The target is the growth inhibitor PemK from Candidatus Kaiserbacteria.

Target sequence: MTDRRGDVVATLFPFADGVSAKKRPALICAGPWRVTSTIEVCWVVMITTTILKGWPGDLKVPDPTTAGLPVPSIIRTLKLACIDTRNITRTIGTLDKATLAAVQRNIQKRLRG

Starting nanobody, numbered sequentially like the target: QVQLVESGGGLVQAGGSLRLSCAASGRTDSIGLVGWFRQAPGKEREFVAAIITSNGKTYYADSVKGRFTISRDNAKNTVYLQMNSLKPEDTAVYYCAALLKDDDDQSPLDEDLYWGQGTQVTVSS

Modelled complex:
């Protein structure tokens, strides 16, 4: 199983309305996990440029170029989703291990309540 | 649809100044971010500066901080890049780009940007 945590990908990302999905950059923060011979899933958090509208747990992308992002961006750790890896259209970059760990800690904090 | 037209490029001696303009037309009310990028021959296009339309917050590449200023004139749907203390390494084609806002956020994928055609800036030593 190849570890893909820290990869920045372009993927269809589901939105809270339950109907729409849009192509977005996202960080793989957990997985992948093979569920069946044909199904593989991972957990991603959305990446956006909406810096002025901070959400709790937002983290800055420290090096947008290495992450494959054309503009300054943030990782929105509250927009966590499980996706089928077949919805990933491409890998666009990577995040450093320290930032990945900070993302994972923010998610862990939310899971504990 | 958004269309962007850059202007203001030219030849200038090192230490000089230029002001680039990016005039936007079409669905300009949908623009969430306007940025400037540059590409020197044989190099990848690189980020220079950006401005968020909703609050005016600005961002700069380290190589241009203190020398370049991005600003916006909402009445004319125009974004400016004031370039001072120009150096020969600033020589490049400068591109304006716009990113449309979503109701929730602004997606920063490269293919979601609308690009202008570019304007040449040449800084002689």
């Amino acid at each position: 199983m190849t570890d893909r945590r820290g990869d920045v990908v372009a993927t269809l990302f589901p939105f809270a309305d339950g109907v729409s999905a849009k192509k977005r950059p996202a960080l793989i923060c957990a997985g992948p996990w093979r569920v069946t011979s044909t199904i593989e899933v991972c957990w991603v958090v959305m990446i956006t440029t909406t810096i002025l509208k901070g959400w709790p747990g937002d983290l800055k992308v420290p090096d947008p170029t290495t992450a494959g992002l054309p503009v300054p961006s943030i990782i929105r750790t509250l927009k966590l989703a499980c996706i089928d890896t077949r919805n990933i259209t491409r890998t666009i970059g990577t995040l450093d291990k320290a930032t990945l760990a900070a993302v994972q800690r923010n998610i862990q904090k939310r899971l504990r309540g | 649809q958004v269309q962007l037209v850059e202007s203001g490029g030219g030849l200038v001696q090192a230490g000089g100044s230029l002001r680039l303009s990016c005039a936007a037309s079409g669905r300009t009310d949908s623009i969430g971010l306007v940025g400037w990028f540059r590409q020197a021959p044989g190099k990848e296009r690189e980020f220079v500066a950006a401005i968020i339309t909703s609050n005016g917050k600005t961002y700069y590449a380290d190589s241009v901080k203190g020398r370049f200023t991005i600003s916006r004139d909402n009445a004319k749907n125009t974004v400016y890049l004031q370039m001072n203390s120009l150096k020969p390494e600033d020589t490049a084609v400068y591109y304006c780009a716009a990113l449309l806002k979503d109701d929730d956020d602004q997606s920063p994928l490269d293919e979601d940007l609308y690009w202008g055609q570019g304007t040449q800036v040449t800084v002689s030593s």

All structures and binding effects described here are inferred by computation rather than observed.

## Step 1: Positions 54 and 113

What does S54H/L113D do to the starting design? In the binder, S54 of CDR2 grazes target L52, and L113 of CDR3 rests on target P70.

Prediction: The modelled interface deteriorates sharply, with no reliable pose. A charged aspartate is probably a poor partner for proline's nonpolar ring, though the histidine may also contribute. The starting design remains the current lead.

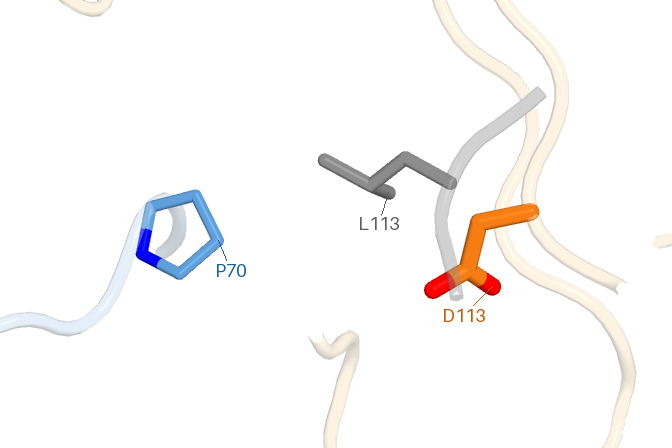
L113D overlaid on the earlier pose near target P70, with the old side chain gray, the new one orange and target residues blue. Each close-up shows one of several predicted models, with close polar atoms joined by dashes; a bond that most other predictions lack is treated as absent in the text.

## Step 2: Positions 57 and 106

How does K57W/Q106N fare? Binder K57, in CDR2, has no lasting contact, while Q106, in CDR3, hydrogen-bonds with target T48, T49 and T50.

Prediction: The pair outperforms in silico and becomes the current lead. W57 packs against target I51, N106 lies against target R24, and the pose shifts. Binder D104 gains a salt bridge to R24, while D105 pairs with the target's T49 backbone and bridges to R76. Binder N55, Y59 and S107 lose their respective packing on target L52, P72 and R24. Both the nonpolar contact and the rearranged loop may help.

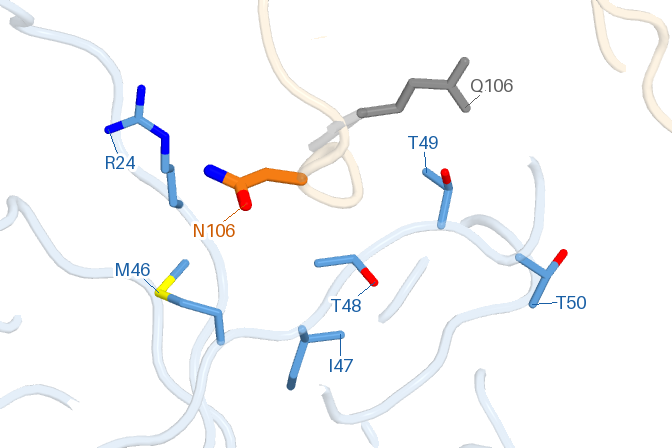
Q106N beside target R24 and M46 through T50.

## Step 3: Positions 110 and 111

What follows from D110N/E111L in CDR3? Binder D110 only brushes target P70, and E111 forms salt bridges with target K23 and R90.

Prediction: The calculation strongly disfavors the pair and finds no dependable pose. Leucine cannot balance those positive charges, a likely cost, although both changes remove an acid.

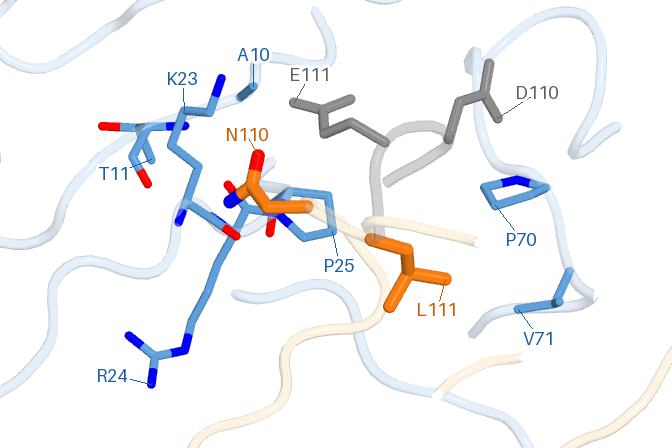
D110N/E111L overlaid on the earlier pose near target K23, R24, P25 and P70.

## Step 4: Positions 29, 33 and 105

What is the effect of D29S/L33W/D105N? Binder D29 and L33, in CDR1, make no consistent contact. D105, in CDR3, packs on target T48, bonds through its backbone to T49 and forms salt bridges with R76 and K79.

Prediction: The variant performs about equally in silico, so the current lead stays. S29 remains unengaged, W33 reaches target V71, and N105 keeps the T49 backbone pairing while touching target L52. New packing may offset the lost salt bridges.

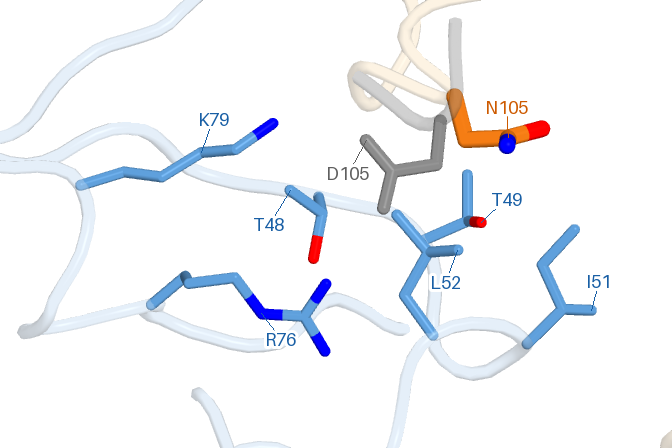
D105N among target T48, T49, L52, R76 and K79.

## Step 5: Positions 102 and 112

How does the complex respond to D102K/D112N in CDR3? Binder D102 forms a salt bridge with target K22, and D112 has no regular partner.

Prediction: The changes are predicted to destabilize the complex severely, leaving its pose uncertain. Losing two acids and adding a lysine probably suits this positively charged patch poorly.

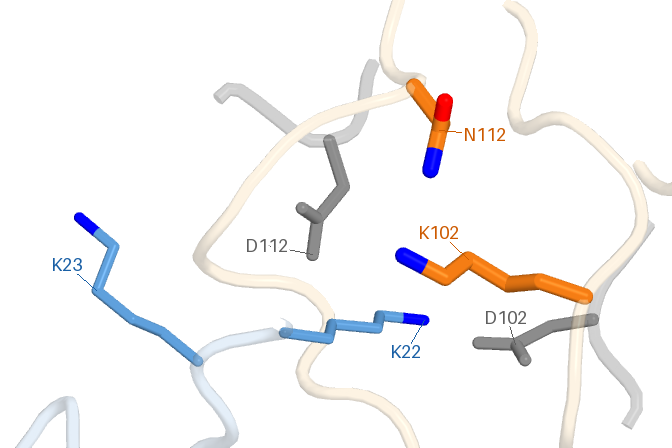
D102K/D112N overlaid on the earlier pose beside target K22 and K23.

## Step 6: Positions 102 and 108

What about D102L/P108L? Binder D102 pairs with target K22, while P108, also in CDR3, sits against target P70 and V71.

Prediction: The variant underperforms badly in silico, and no trustworthy pose emerges. Even without a charge reversal, the K22 salt bridge is forfeited, and replacing proline may also loosen the loop.

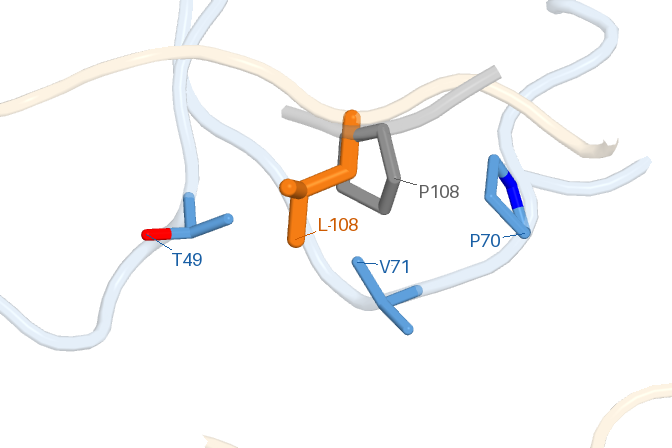
P108L near target T49, P70 and V71.

## Step 7: Positions 108 and 111

Where does P108G/E111V take the design? Binder P108 contacts target P70 and V71, and E111 pairs with target K23 and R90.

Prediction: The modelled interface deteriorates greatly, with no clear binding arrangement. Glycine gives up proline's rigidity and packing surface, and valine carries no charge. Either loss could be responsible.

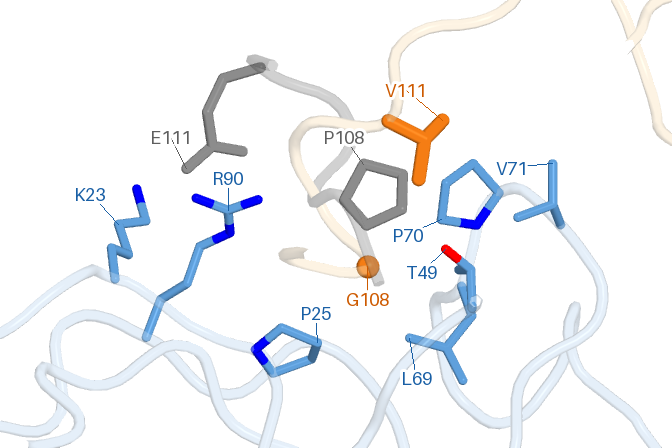
P108G/E111V near target K23, P70, V71 and R90.

## Step 8: Positions 106, 107 and 110

What happens with N106D/S107K/D110N in CDR3? Binder N106 leans on target R24, and D110 skims target P70. S107 packs against target I47 and T48, and hydrogen-bonds to S73 and the backbone of I47, T48 and T49.

Prediction: The trio is heavily disfavored by the calculation, which cannot place it reliably. A long lysine seems unlikely to fit where serine's small hydroxyl is so closely surrounded, though the other changes may add to the cost.

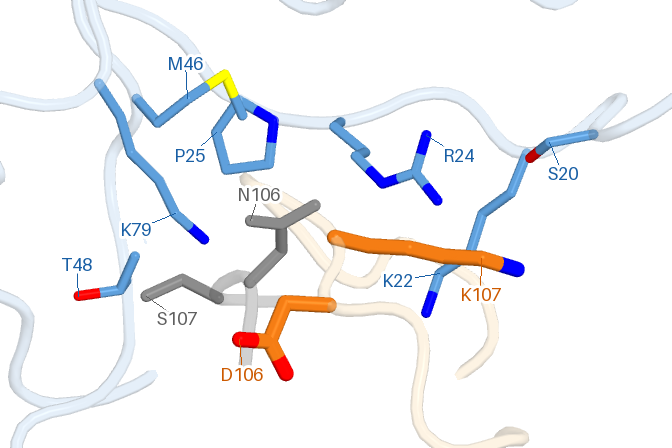
N106D/S107K overlaid on the earlier pose near target K22, R24, T48 and K79.

## Step 9: Positions 107 and 109

How does S107T/L109N compare with the current lead? Binder S107 bonds to target I47 through T49 and S73, while L109, also in CDR3, nestles against target A10, K23 and P25.

Prediction: It underperforms by a wide margin in silico, without a convincing pose. Threonine keeps a hydroxyl, but its extra methyl may crowd the site. Asparagine, meanwhile, puts a polar amide where leucine offered nonpolar packing.

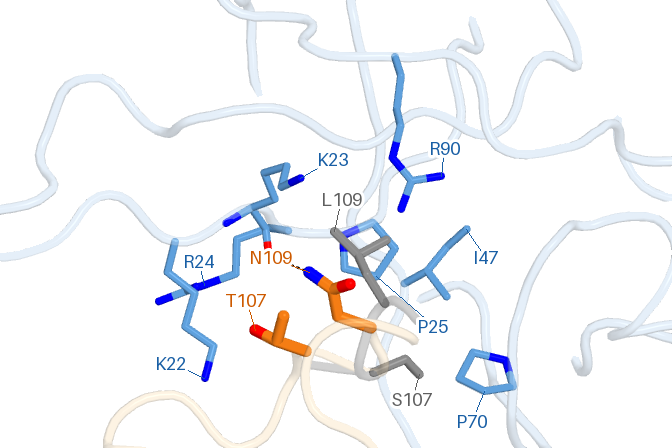
S107T/L109N near target K23, P25 and I47.

## Step 10: Positions 59 and 105

What comes of Y59N/D105S? Binder Y59, in CDR2, packs on target T50 and I51 and hydrogen-bonds to the I51 backbone. D105 engages target T48, T49, R76 and K79.

Prediction: The modelled interface deteriorates. N59 hydrogen-bonds to target T50 and touches P72, but S105 only grazes target T48, T49 and L52. Unlike asparagine in step 4, serine here does not preserve the T49 backbone pairing, which may explain the difference.

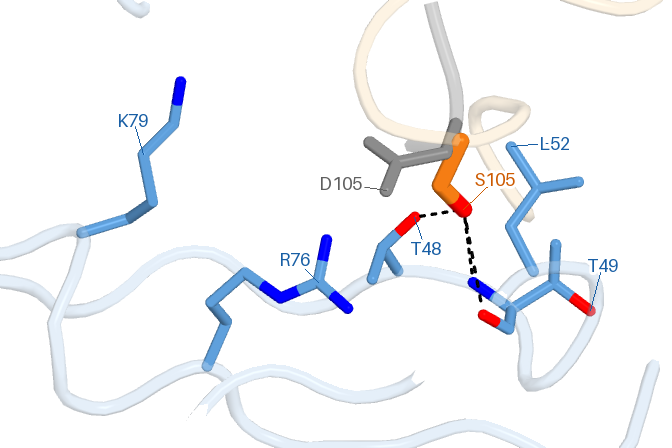
D105S among target T48, T49, L52, R76 and K79.

## Step 11: Positions 59 and 103

What does Y59S/D103P bring? Binder Y59 lies against target T50 and I51, while D103, in CDR3, has no persistent contact.

Prediction: The pair is favored by the calculation and becomes the current lead. S59 still touches target I51, P103 packs against target F15, and binder W57 reaches target K53. Binder D105 loses its T48 packing and its salt bridges to R76 and K79, so these appear dispensable. Proline may help by meeting an aromatic ring and stiffening the loop, though its effect cannot be separated from serine's.

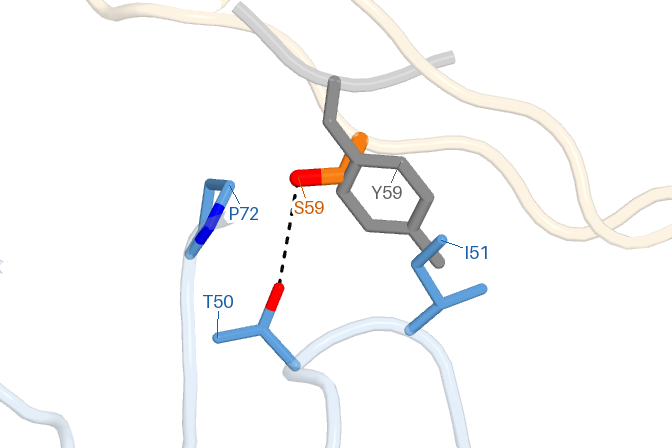
Y59S beside target T50, I51 and P72.

## Step 12: Positions 50 and 102

How does A50T/D102F play out? Binder A50, in CDR2, makes glancing contact with target I51, and D102 still pairs with target K22.

Prediction: The pair is predicted to destabilize the complex greatly, and the pose is unresolved. As with lysine and leucine, phenylalanine at 102 cannot form the K22 salt bridge. That suggests a shared cause, although each came with another change.

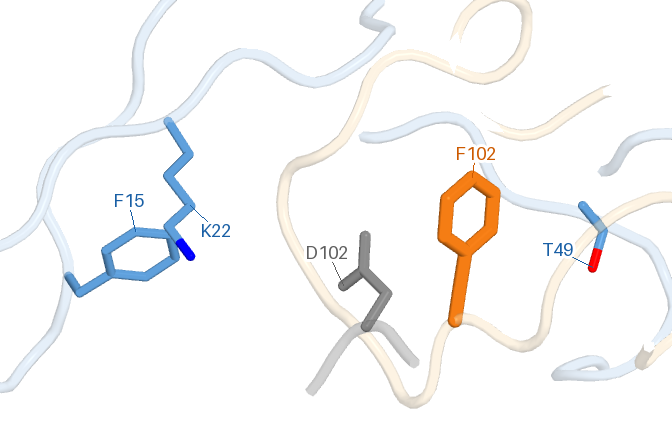
D102F near target F15, K22 and T49.

## Step 13: Positions 33, 105 and 113

What does L33W/D105N/L113F do? Binder L33 now brushes target I51, D105 pairs with the target's T49 backbone and touches L52, and L113 rests on target P70.

Prediction: The trio is predicted to stabilize the complex and becomes the current lead. W33 packs on target V71, while N105 and F113 keep their predecessors' contacts. Binder L109 adds packing on target R24 and D112 gains a salt bridge to K22, although P108 leaves P70.

Two of these changes appeared in the neutral step 4. The difference may be phenylalanine's broad face against proline, or that D105 now has no salt bridges to lose.

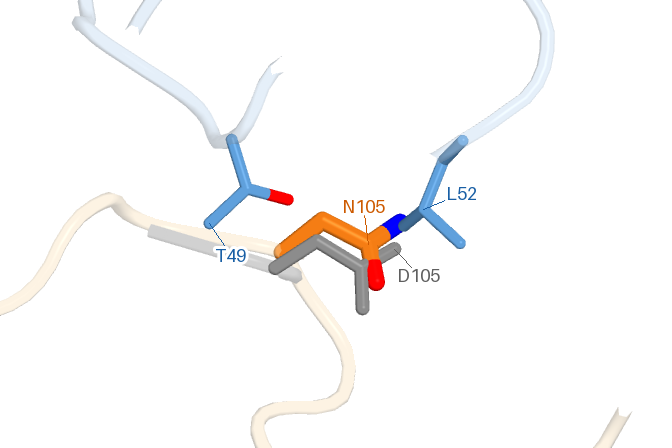
D105N beside target T49 and L52.

## Step 14: Positions 110 and 111

What is the result of D110L/E111T? Binder D110 lies at the edge of target P70, and E111 bridges target K23 and R90.

Prediction: The variant falls far behind in silico. L110 makes no more of P70 than aspartate did, and T111 has no lasting contact. The salt bridges thus seem to be surrendered for nothing in return.

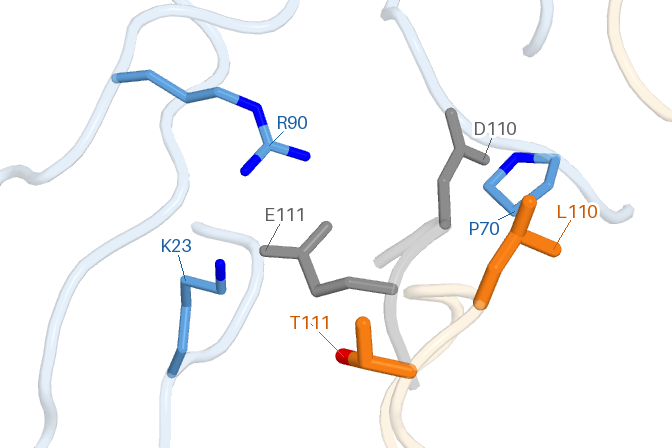
D110L/E111T near target K23, P70 and R90.

## Step 15: Positions 105 and 111

How does N105H/E111Y perform? Binder N105 holds the target's T49 backbone and touches L52, while E111 pairs with target K23 and R90.

Prediction: The calculation strongly disfavors it. Neither new ring finds a consistent partner, and binder P103 loses target F15. Disturbing two anchors probably unsettles much of CDR3.

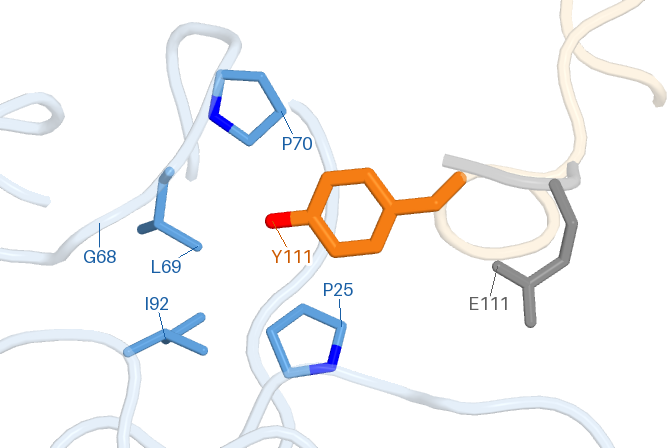
E111Y near target P25, L69, P70 and I92, with the old binder overlaid on the new pose.

## Step 16: Positions 111 and 112

What follows from E111D/D112L? Binder E111 forms salt bridges with target K23 and R90, and D112 with target K22.

Prediction: The modelled interface deteriorates markedly. D111 keeps both salt bridges, but L112 only grazes target K23. Binder D110 gains a bridge to R90 and P108 meets target P25 and T49, while S107 loses its hold on I47 and its hydrogen bond to T48. The shorter acid may pull the loop out of position, or the missing K22 bridge may be the main cost.

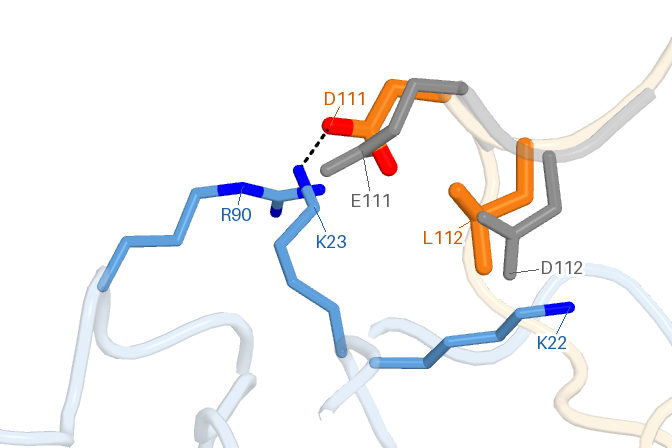
E111D/D112L beside target K22, K23 and R90.

## Step 17: Positions 107 and 109

What happens with S107L/L109T? Binder S107 bonds to target I47 through T49 and S73, and L109 packs against target A10, K23, R24 and P25.

Prediction: The complex is predicted to be strongly destabilized, with no well-defined pose. Leucine at 107 adds bulk and removes the hydroxyl, while threonine at 109 offers less nonpolar surface. Both plausibly hurt.

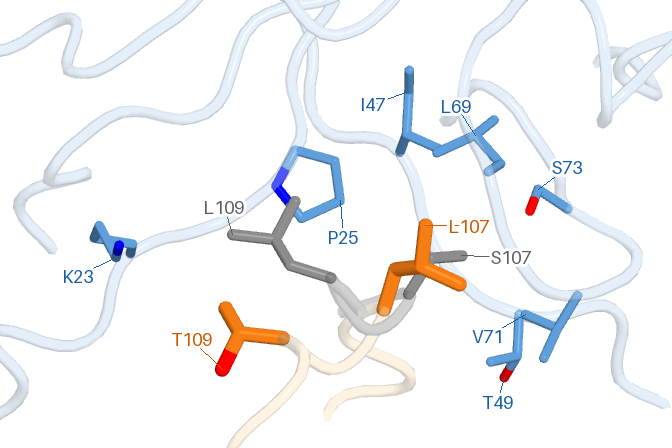
S107L/L109T near target K23, P25, I47 and S73.

## What the target wants

The best design overall comes from step 13 and carries L33W/K57W/Y59S/D103P/D105N/Q106N/L113F. It far outperforms the start in silico, and its interface is modelled with confidence.

Final sequence: QVQLVESGGGLVQAGGSLRLSCAASGRTDSIGWVGWFRQAPGKEREFVAAIITSNGWTSYADSVKGRFTISRDNAKNTVYLQMNSLKPEDTAVYYCAALLKDPDNNSPLDEDFYWGQGTQVTVSS

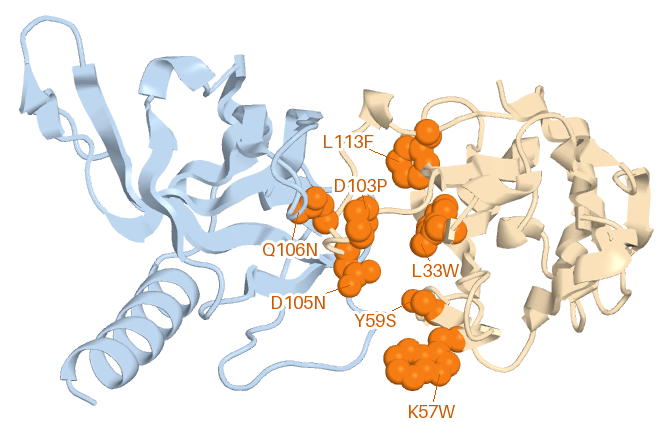
The whole final complex, with the target pale blue, the binder pale orange and side chains that differ from the start as orange spheres.

Because changes always came in groups, individual contributions are inferred. The predictions favor a CDR3 that follows the target's I47 to T49 strand, with a small serine at binder position 107 and asparagine or aspartate at 105 preserving the backbone bonds. Beside these, they favor binder N106 on target R24, P108 on V71, and a nonpolar L109 against A10 and K23 through P25.

Facing the target's positive patch, the predictions favor acids: binder D104 for R24, E111 for K23 and R90, and D112 for K22. Binder D102 pairs with K22 in earlier leads and is retained. Around the edges, they favor nonpolar contacts, with binder W33 on target V71, F47 on P72, I52 on I51, W57 on I51 and L52, P103 on F15, and F113 on P70.

The calculation disfavors variants that enlarge binder S107, replace P108, make L109 polar, put a charge at 113, or remove the acids at 102, 110 or 112. It also disfavors every variant that replaces E111, even the one that keeps its charge.